User: My target is a YcfA-like protein from Cyanobacteriota, and my binder is an antibody Fv.

Target sequence: MTKLTKLVKRFLSEPSELRFSEVYSLLNAFGYQEIRSSGSHHIFRNAQGQNLVVPKTGGKMVKRTYIKQIVYFLELEKWYAEHQDET

Starting design: VH: EVQLVQSGAEVKKPGASVKVSCKASGYNFPFFSMHWVRQAPGQGLEWIGYILPLNGDTTYRRKFQGRVTMTADTSTSTVYMELSSLRSEDTAVYYCARNLNVMIDQFSLDYWGQGTLVTVSS VL: DVQVTQSPSSLSASVGDRVTITCRSSQSIIDEFGINLLSWYLHKPGKAPQLLIYEGSLRASGVPDRFSGSGSGTDFTLTISSLQPEDFATYYCQQSLGGPVTFGQGTKVEIK

The predicted pose of the binder on its target:
Amino acid sequence: MTKLTKLVKRFLSEPSELRFSEVYSLLNAFGYQEIRSSGSHHIFRNAQGQNLVVPKTGGKMVKRTYIKQIVYFLELEKWYAEHQDET
Amino acid sequence: EVQLVQSGAEVKKPGASVKVSCKASGYNFPFFSMHWVRQAPGQGLEWIGYILPLNGDTTYRRKFQGRVTMTADTSTSTVYMELSSLRSEDTAVYYCARNLNVMIDQFSLDYWGQGTLVTVSS
Amino acid sequence: DVQVTQSPSSLSASVGDRVTITCRSSQSIIDEFGINLLSWYLHKPGKAPQLLIYEGSLRASGVPDRFSGSGSGTDFTLTISSLQPEDFATYYCQQSLGGPVTFGQGTKVEIK
Repeated sequence: MTKLTKLVKRFLSEPSELRFSEVYSLLNAFGYQEIRSSGSHHIFRNAQGQNLVVPKTGGKMVKRTYIKQIVYFLELEKWYAEHQDET
Repeated sequence: EVQLVQSGAEVKKPGASVKVSCKASGYNFPFFSMHWVRQAPGQGLEWIGYILPLNGDTTYRRKFQGRVTMTADTSTSTVYMELSSLRSEDTAVYYCARNLNVMIDQFSLDYWGQGTLVTVSS
Repeated sequence: DVQVTQSPSSLSASVGDRVTITCRSSQSIIDEFGINLLSWYLHKPGKAPQLLIYEGSLRASGVPDRFSGSGSGTDFTLTISSLQPEDFATYYCQQSLGGPVTFGQGTKVEIK
């Protein structure tokens, strides 16, 4: 299982929170780069110019509500099903 | 490819209501706010409001508050705009348009429907 | 409400001309991230509007590089470096920072 596949699996478990660094890494792997931030809000942009905002809570964590939205938005269940047969 | 396909032209009498549909395809529908913009004959573009299909949240321009209702059906990827108590000045082409950005109040409308002519006449 | 005002209201130009349209907002439209919330659209009769420029200066997908946006805060410019036959249209600026979304009154670019 690749490093990215393990990270996606963690998102699919929909934990109560993940570290912002983990969300950052996942978004980077899916083509989103952080362009700016303001307070707790971090704005990411993809190659098509679409912005996505990630709120950080407690100075370092991202809550389940946003993890669920990322799972749904990036279709991570579909992605994982397509990549899990590399055993 | 992203596509927004609107319902056909409508002719209405003053005091009636109209409901225009906008069917979306080619993207993750719930996460992009859908805006409605109209253009009356000889006039510029006028923003009406938006809906976020993910949770049904709406924001309407104050001028339309109380007369407009926007709804979304995620199972069919369709947004509806209903405008009630129609007046002759509501005669316009009505467009649906997708926000480029995801769940944020930064609105740039990158894909538009073909427009729906609503004519209000006695 | 934030108002945006375009200049000129109309202009006549020839294919190959450099065209400049200005948009002025009644207050600064830079958001908390330092992003200018200003977009430009092209609109032809009988067709849907087309996004050209967002965030003041970024070209939308598929927009030719003859279109450029510049400016910041309150003063913005759309430039067409070499006008093509398909560019004869009405152009609108649009802001989204200050309450309701507002469009400029439009600038009609006509063939000379």

Where is the binding site?

Expert: It spans strands carrying Arg36 to Ser38, His41, Ile43, Arg45 and Gly49 to Val53, plus a helix bearing Gln69, Tyr72 and Phe73. All structures and binding effects here are computed predictions, not measurements.

Binder residues take H: or L: for the heavy or light chain, and target residues have no prefix. Numbering is sequential along each chain. Each variant is compared with the working design, the best so far.

User: Could H:Asn101Thr with L:Phe33Leu weaken the interaction?

Expert: Yes, it is predicted to. H:Asn101 hydrogen-bonds to Asn51, including its backbone, while L:Phe33 lies against Arg36, Ser37, Ser38, His41 and Ile43. The variant cannot be placed reliably, so its contacts are unknown, and either change could be responsible.

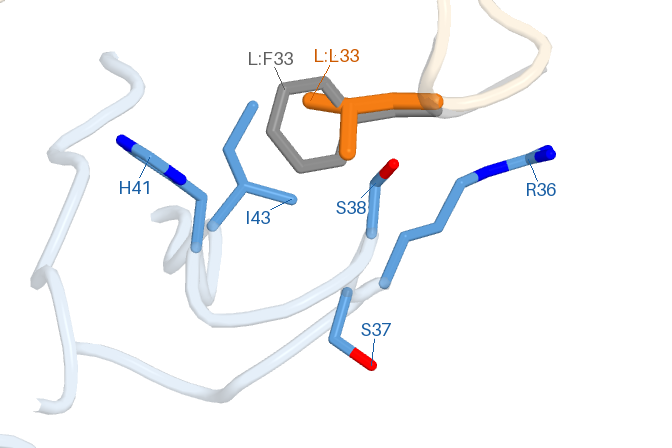
L:Phe33Leu is overlaid on the earlier pose near Arg36, His41 and Ile43, with the old side chain gray, the new one orange and target residues blue. Only one of the repeated predictions is pictured each time, with dashes for its possible hydrogen bonds; the text follows the consensus of the predictions, so the two can differ.

User: True or false: H:Pro30Leu with L:Ile35Tyr would favor binding.

Expert: False; the pair is expected to disfavor it. H:Pro30 rests on Tyr72, and L:Ile35 on Arg36. Larger replacements may crowd these spots, but there is no dependable pose, and their effects cannot be separated.

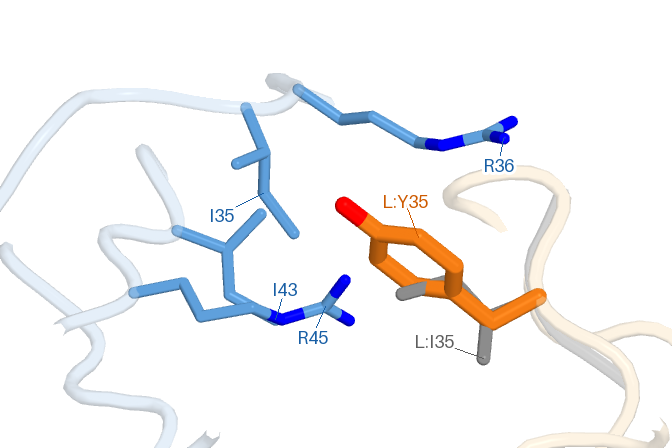
L:Ile35Tyr is overlaid on the earlier pose beside the target's Ile35, Arg36, Ile43 and Arg45.

User: Is L:Glu55Gln worth synthesizing for tighter binding?

Expert: No, predicted binding is worse. L:Glu55, in CDR-L2, forms a salt bridge with Arg45 and a hydrogen bond to Asn51. Glutamine's placement is uncertain, but it has similar size and no charge, suggesting that the charge matters.

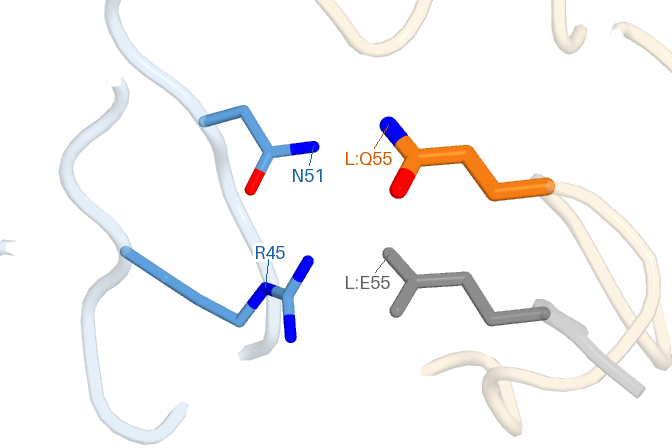
L:Glu55Gln is shown with Arg45 and Asn51.

User: H:Asn28Phe with H:Phe31Ile: keep or toss?

Expert: Toss; modelled binding worsens. H:Asn28 hydrogen-bonds to the backbone of Tyr72 and Phe73, and H:Phe31 sits against both residues and Gln69. The pair removes an amide and relocates an aromatic ring in CDR-H1. Either could hurt, and the new arrangement is unresolved.

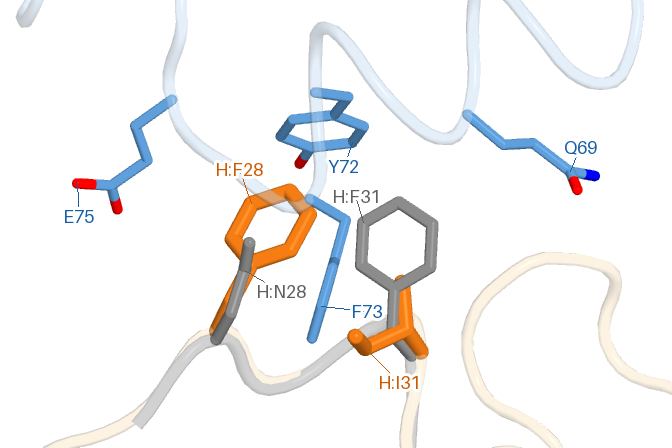
H:Asn28Phe and H:Phe31Ile are overlaid on the earlier pose near Gln69, Tyr72 and Phe73.

User: Does H:Leu109Phe compromise recognition?

Expert: No, predicted recognition improves, and the change enters the working design. Neither side chain at this CDR-H3 position touches the target consistently, so contacts do not explain the gain. The larger ring might support the loop's shape.

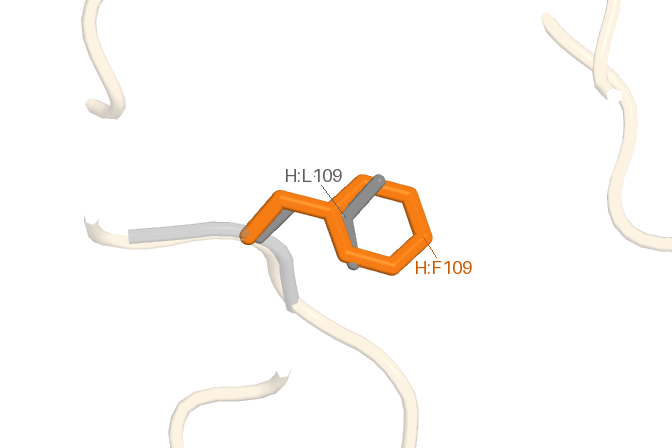
H:Leu109Phe is shown with no target residue close enough to draw.

User: Could H:Leu100His weaken the interaction?

Expert: Unlikely; it is expected to stay similar. Leucine leans on Gln50. Histidine keeps that contact, touches Gly49 and hydrogen-bonds to the backbone of Gln48 and Gly49, while its own backbone bonds to Gln50. The cost of pulling polar groups out of water may offset these additions. Leucine stays.

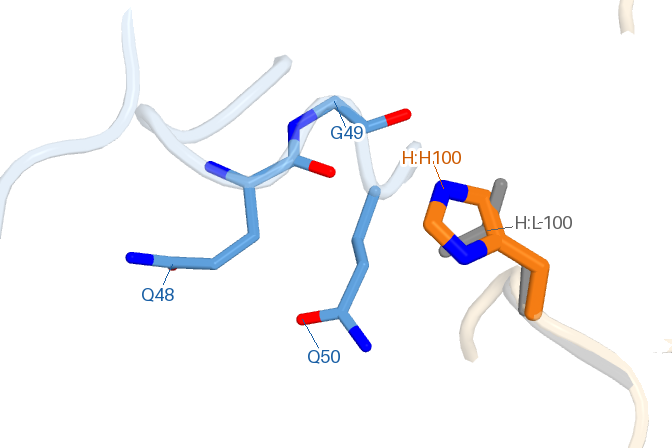
H:Leu100His is shown with Gln48, Gly49 and Gln50.

User: True or false: H:Asn28Ser would favor binding.

Expert: False; computed binding is worse. Serine may be too short to reproduce asparagine's hydrogen bonds to the backbone of Tyr72 and Phe73, although no trustworthy pose confirms this.

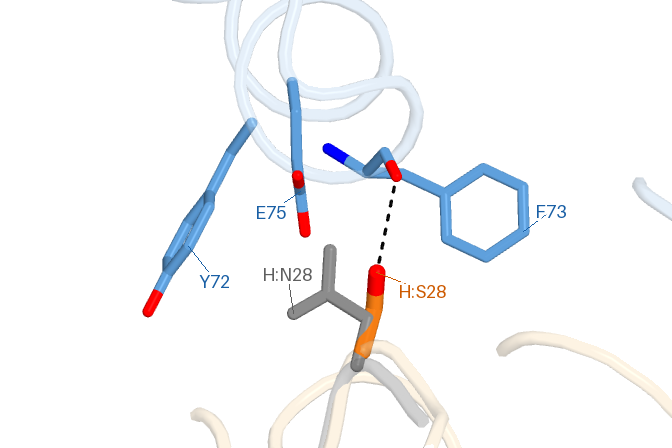
H:Asn28Ser is shown with Tyr72, Phe73 and Glu75.

User: Is L:Phe33Met worth making for tighter binding?

Expert: No, it is predicted to bind far worse. Phenylalanine spreads across the strand surface around Ser37, His41 and Ile43. Methionine's contacts are undetermined, but a flexible hydrophobic chain probably substitutes poorly for a broad, rigid ring.

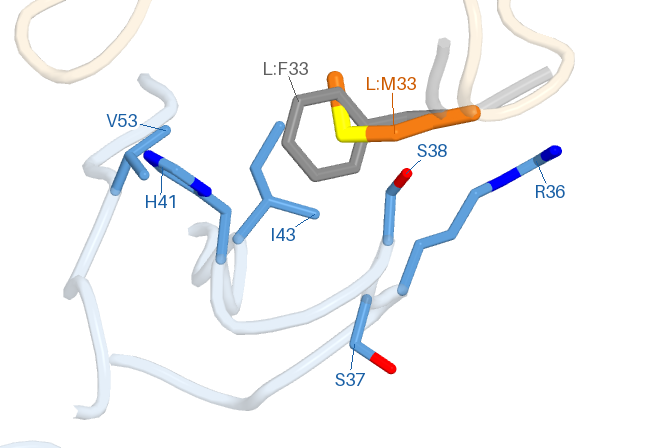
L:Phe33Met is overlaid on the earlier pose near Arg36, His41, Ile43 and Val53.

User: H:Gln106Ser: keep or toss?

Expert: Toss; predicted binding falls sharply. H:Gln106 hydrogen-bonds to Asn51. The variant has no clear placement, but the much shorter serine plausibly cannot span that gap.

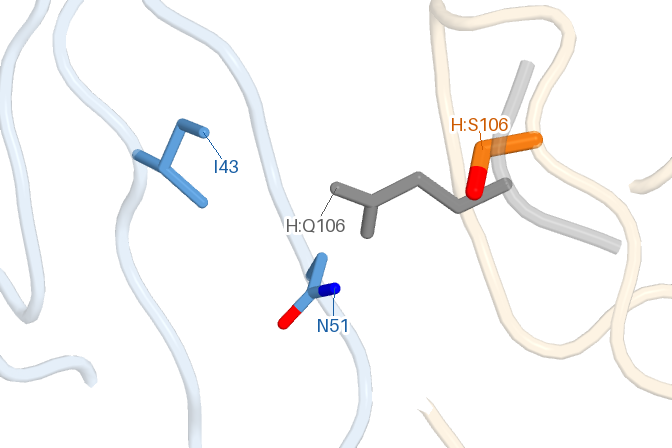
H:Gln106Ser is shown with Ile43 and Asn51.

User: Does L:Glu55Asp compromise recognition?

Expert: Yes, severely, according to the prediction. Aspartate retains the charge but is one carbon shorter. Its contacts are uncertain, yet alongside the glutamine result this suggests that engaging Arg45 and Asn51 takes both charge and reach.

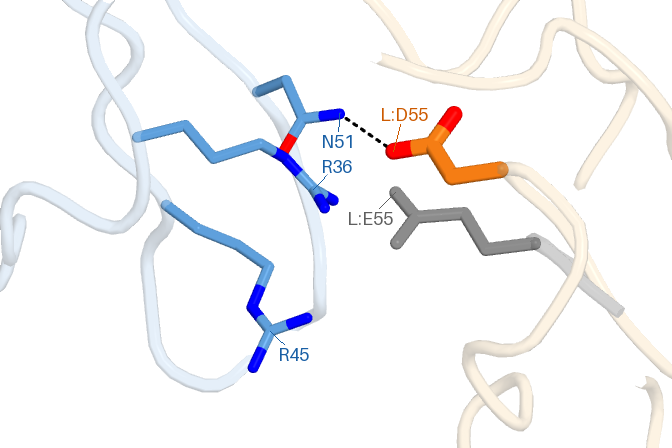
L:Glu55Asp is shown with Arg36, Arg45 and Asn51.

User: Could H:Val102Ile weaken the interaction?

Expert: Unlikely; it is predicted to strengthen it greatly, and it joins the working design. Valine makes a backbone-to-backbone hydrogen bond with Asn51 and nestles against Leu52 and Phe73. Isoleucine preserves these contacts and also reaches Tyr32 and Gln50, so its extra carbon probably fills a largely hydrophobic hollow better.

Elsewhere, the H:Leu100 backbone gains a hydrogen bond to Gln50, H:Ile104 meets Asn51, and L:Glu32 hydrogen-bonds to His41. H:Phe31 and H:Met103 lose contact with Gln69.

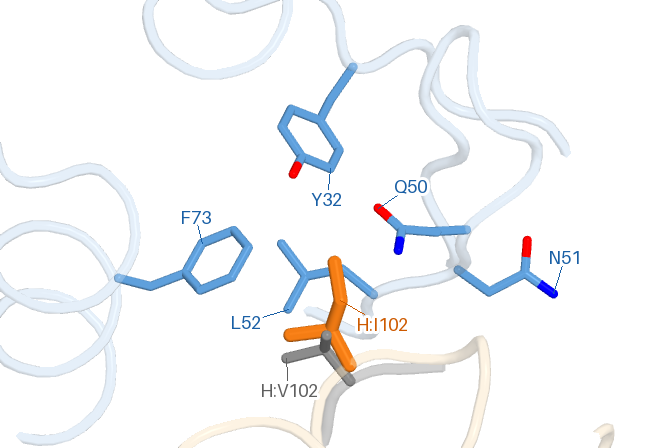
H:Val102Ile is shown with Tyr32, Gln50, Asn51, Leu52 and Phe73.

User: True or false: L:Glu32Ile would favor binding.

Expert: False; modelled binding is about the same, so the change is not adopted here. Like glutamate, isoleucine touches Ser38 and hydrogen-bonds to it through its own backbone. The His41 bond disappears while H:Met103 regains Gln69, perhaps an even trade.

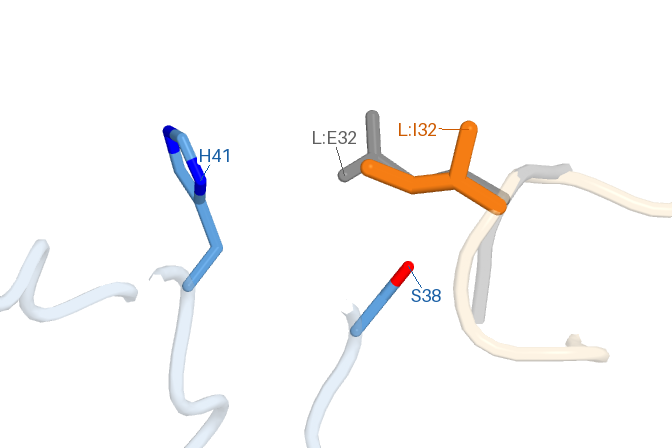
L:Glu32Ile is shown with Ser38 and His41.

User: Is H:Asn101Gly worth synthesizing?

Expert: No, its predicted binding is much worse, with no reliable pose. In the working design, H:Asn101 lies against Asn51 and hydrogen-bonds to its backbone. Glycine removes the side chain and may also loosen the loop next to H:Ile102.

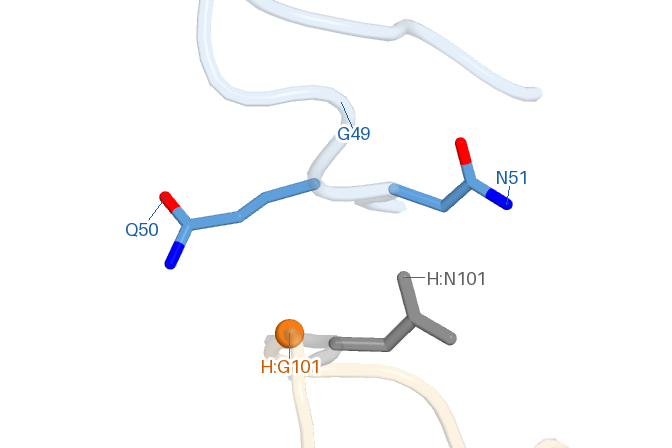
H:Asn101Gly is overlaid on the earlier pose near Gly49, Gln50 and Asn51.

User: L:Glu55Arg: keep or toss?

Expert: Toss; binding is expected to be far worse. Arg45's negative partner becomes a longer, positive residue. The geometry is unresolved, but repulsion or crowding is plausible, consistent with a need for glutamate's charge and length.

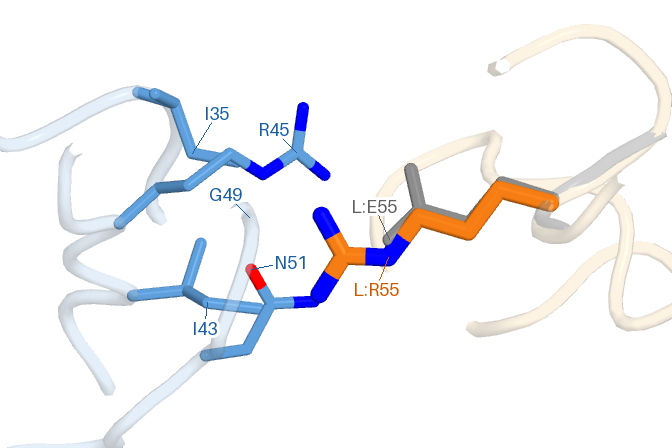
L:Glu55Arg is overlaid on the earlier pose near Ile43, Arg45 and Asn51.

User: Does H:Phe31Tyr with L:Phe33Thr compromise recognition?

Expert: Yes, predicted recognition suffers badly. One change adds a hydroxyl to the ring beside Tyr72 and Phe73. The other removes the ring covering the strands, which now also reaches Val53. The methionine result makes that loss a suspect, but neither change is isolated, and the new contacts are unknown.

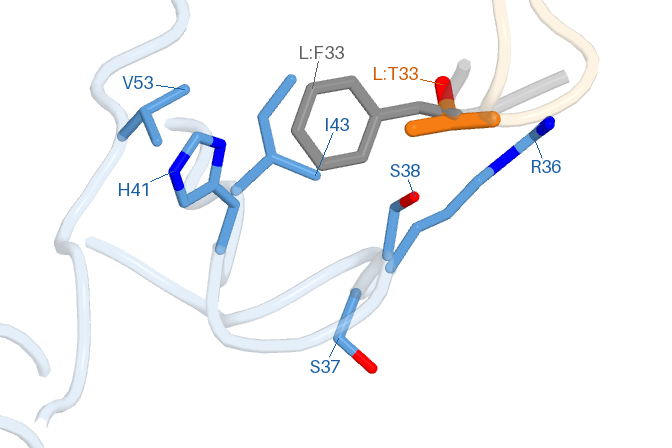
L:Phe33Thr is overlaid on the earlier pose near Arg36, His41, Ile43 and Val53.

User: Could H:Leu100Thr weaken the interaction?

Expert: Yes, the predicted loss is large. Leucine rests on Gln50 and bonds to it through its own backbone, whereas threonine cannot be placed with confidence. Since histidine is tolerated, polarity alone is an unlikely cause. Threonine's shorter reach or its branching next to the backbone may be the problem.

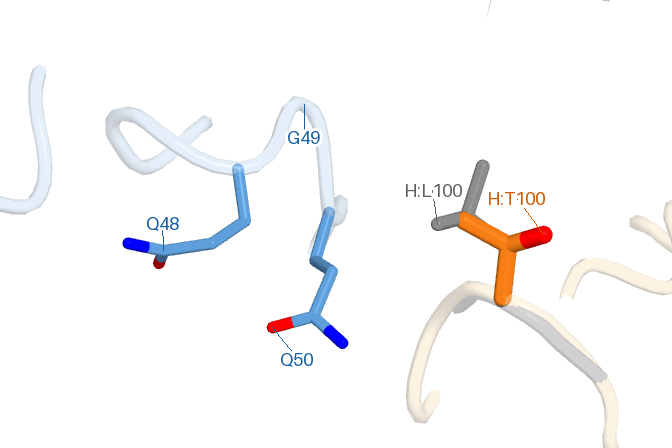
H:Leu100Thr is overlaid on the earlier pose near Gln48, Gly49 and Gln50.

User: True or false: L:Glu32Ile with L:Pro100Arg would favor binding.

Expert: True; predicted binding improves, and both enter the working design. L:Ile32 again keeps the Ser38 contacts and gives up His41, while H:Met103 regains Gln69. Because L:Glu32Ile alone is about neutral, the gain seems to depend on L:Pro100Arg, by itself or in combination. Neither proline nor arginine at this CDR-L3 position makes lasting target contact, so the mechanism is unexplained.

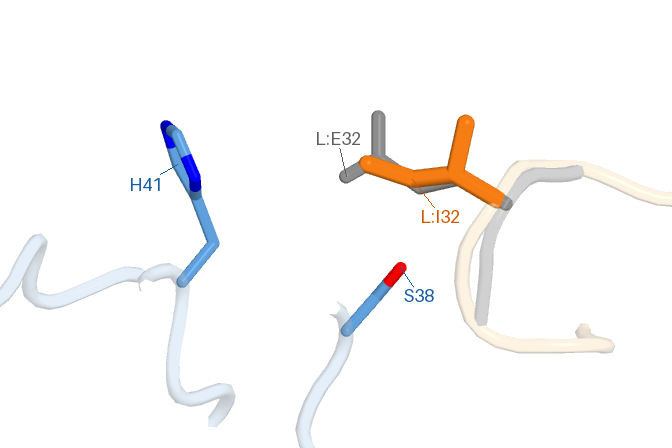
L:Glu32Ile is shown beside Ser38 and His41.

User: Which design is best overall?

Expert: The one combining H:Val102Ile, H:Leu109Phe, L:Glu32Ile and L:Pro100Arg. It is predicted to bind far better than the start, with a confidently modelled interface.

Final design: VH: EVQLVQSGAEVKKPGASVKVSCKASGYNFPFFSMHWVRQAPGQGLEWIGYILPLNGDTTYRRKFQGRVTMTADTSTSTVYMELSSLRSEDTAVYYCARNLNIMIDQFSFDYWGQGTLVTVSS VL: DVQVTQSPSSLSASVGDRVTITCRSSQSIIDIFGINLLSWYLHKPGKAPQLLIYEGSLRASGVPDRFSGSGSGTDFTLTISSLQPEDFATYYCQQSLGGRVTFGQGTKVEIK

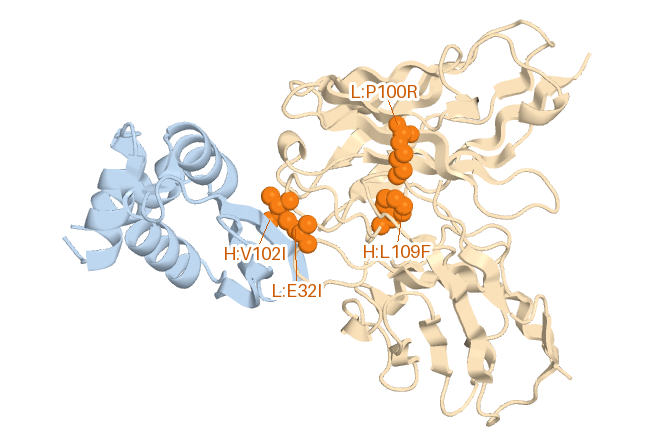
The final complex shows the target in pale blue, the binder in pale orange and the changed side chains as orange spheres.

User: What does this target want from a binder?

Expert: The predictions favor a CDR-H3 running along Gln50 to Val53, with a hydrophobic side chain, H:Ile102, reaching Tyr32, Leu52 and Phe73. Around Asn51 they favor the amides of H:Asn101 and H:Gln106, and beside Gln50 either H:Leu100 or histidine.

In the light chain, they favor the aromatic L:Phe33 over His41 and Ile43, and the charge and length of L:Glu55 opposite Arg45. At the helix, H:Asn28 supplies backbone hydrogen bonding to the target, while H:Phe31 and H:Phe32 supply aromatic packing, though neither ring is tested alone. Positions without steady target contact, such as H:Phe109, can help too.

They disfavor shortening the hydrogen-bonding amides, replacing the L:Phe33 ring, swapping H:Leu100 for threonine, and neutralizing, shortening or reversing the charge-bearing side chain that faces Arg45.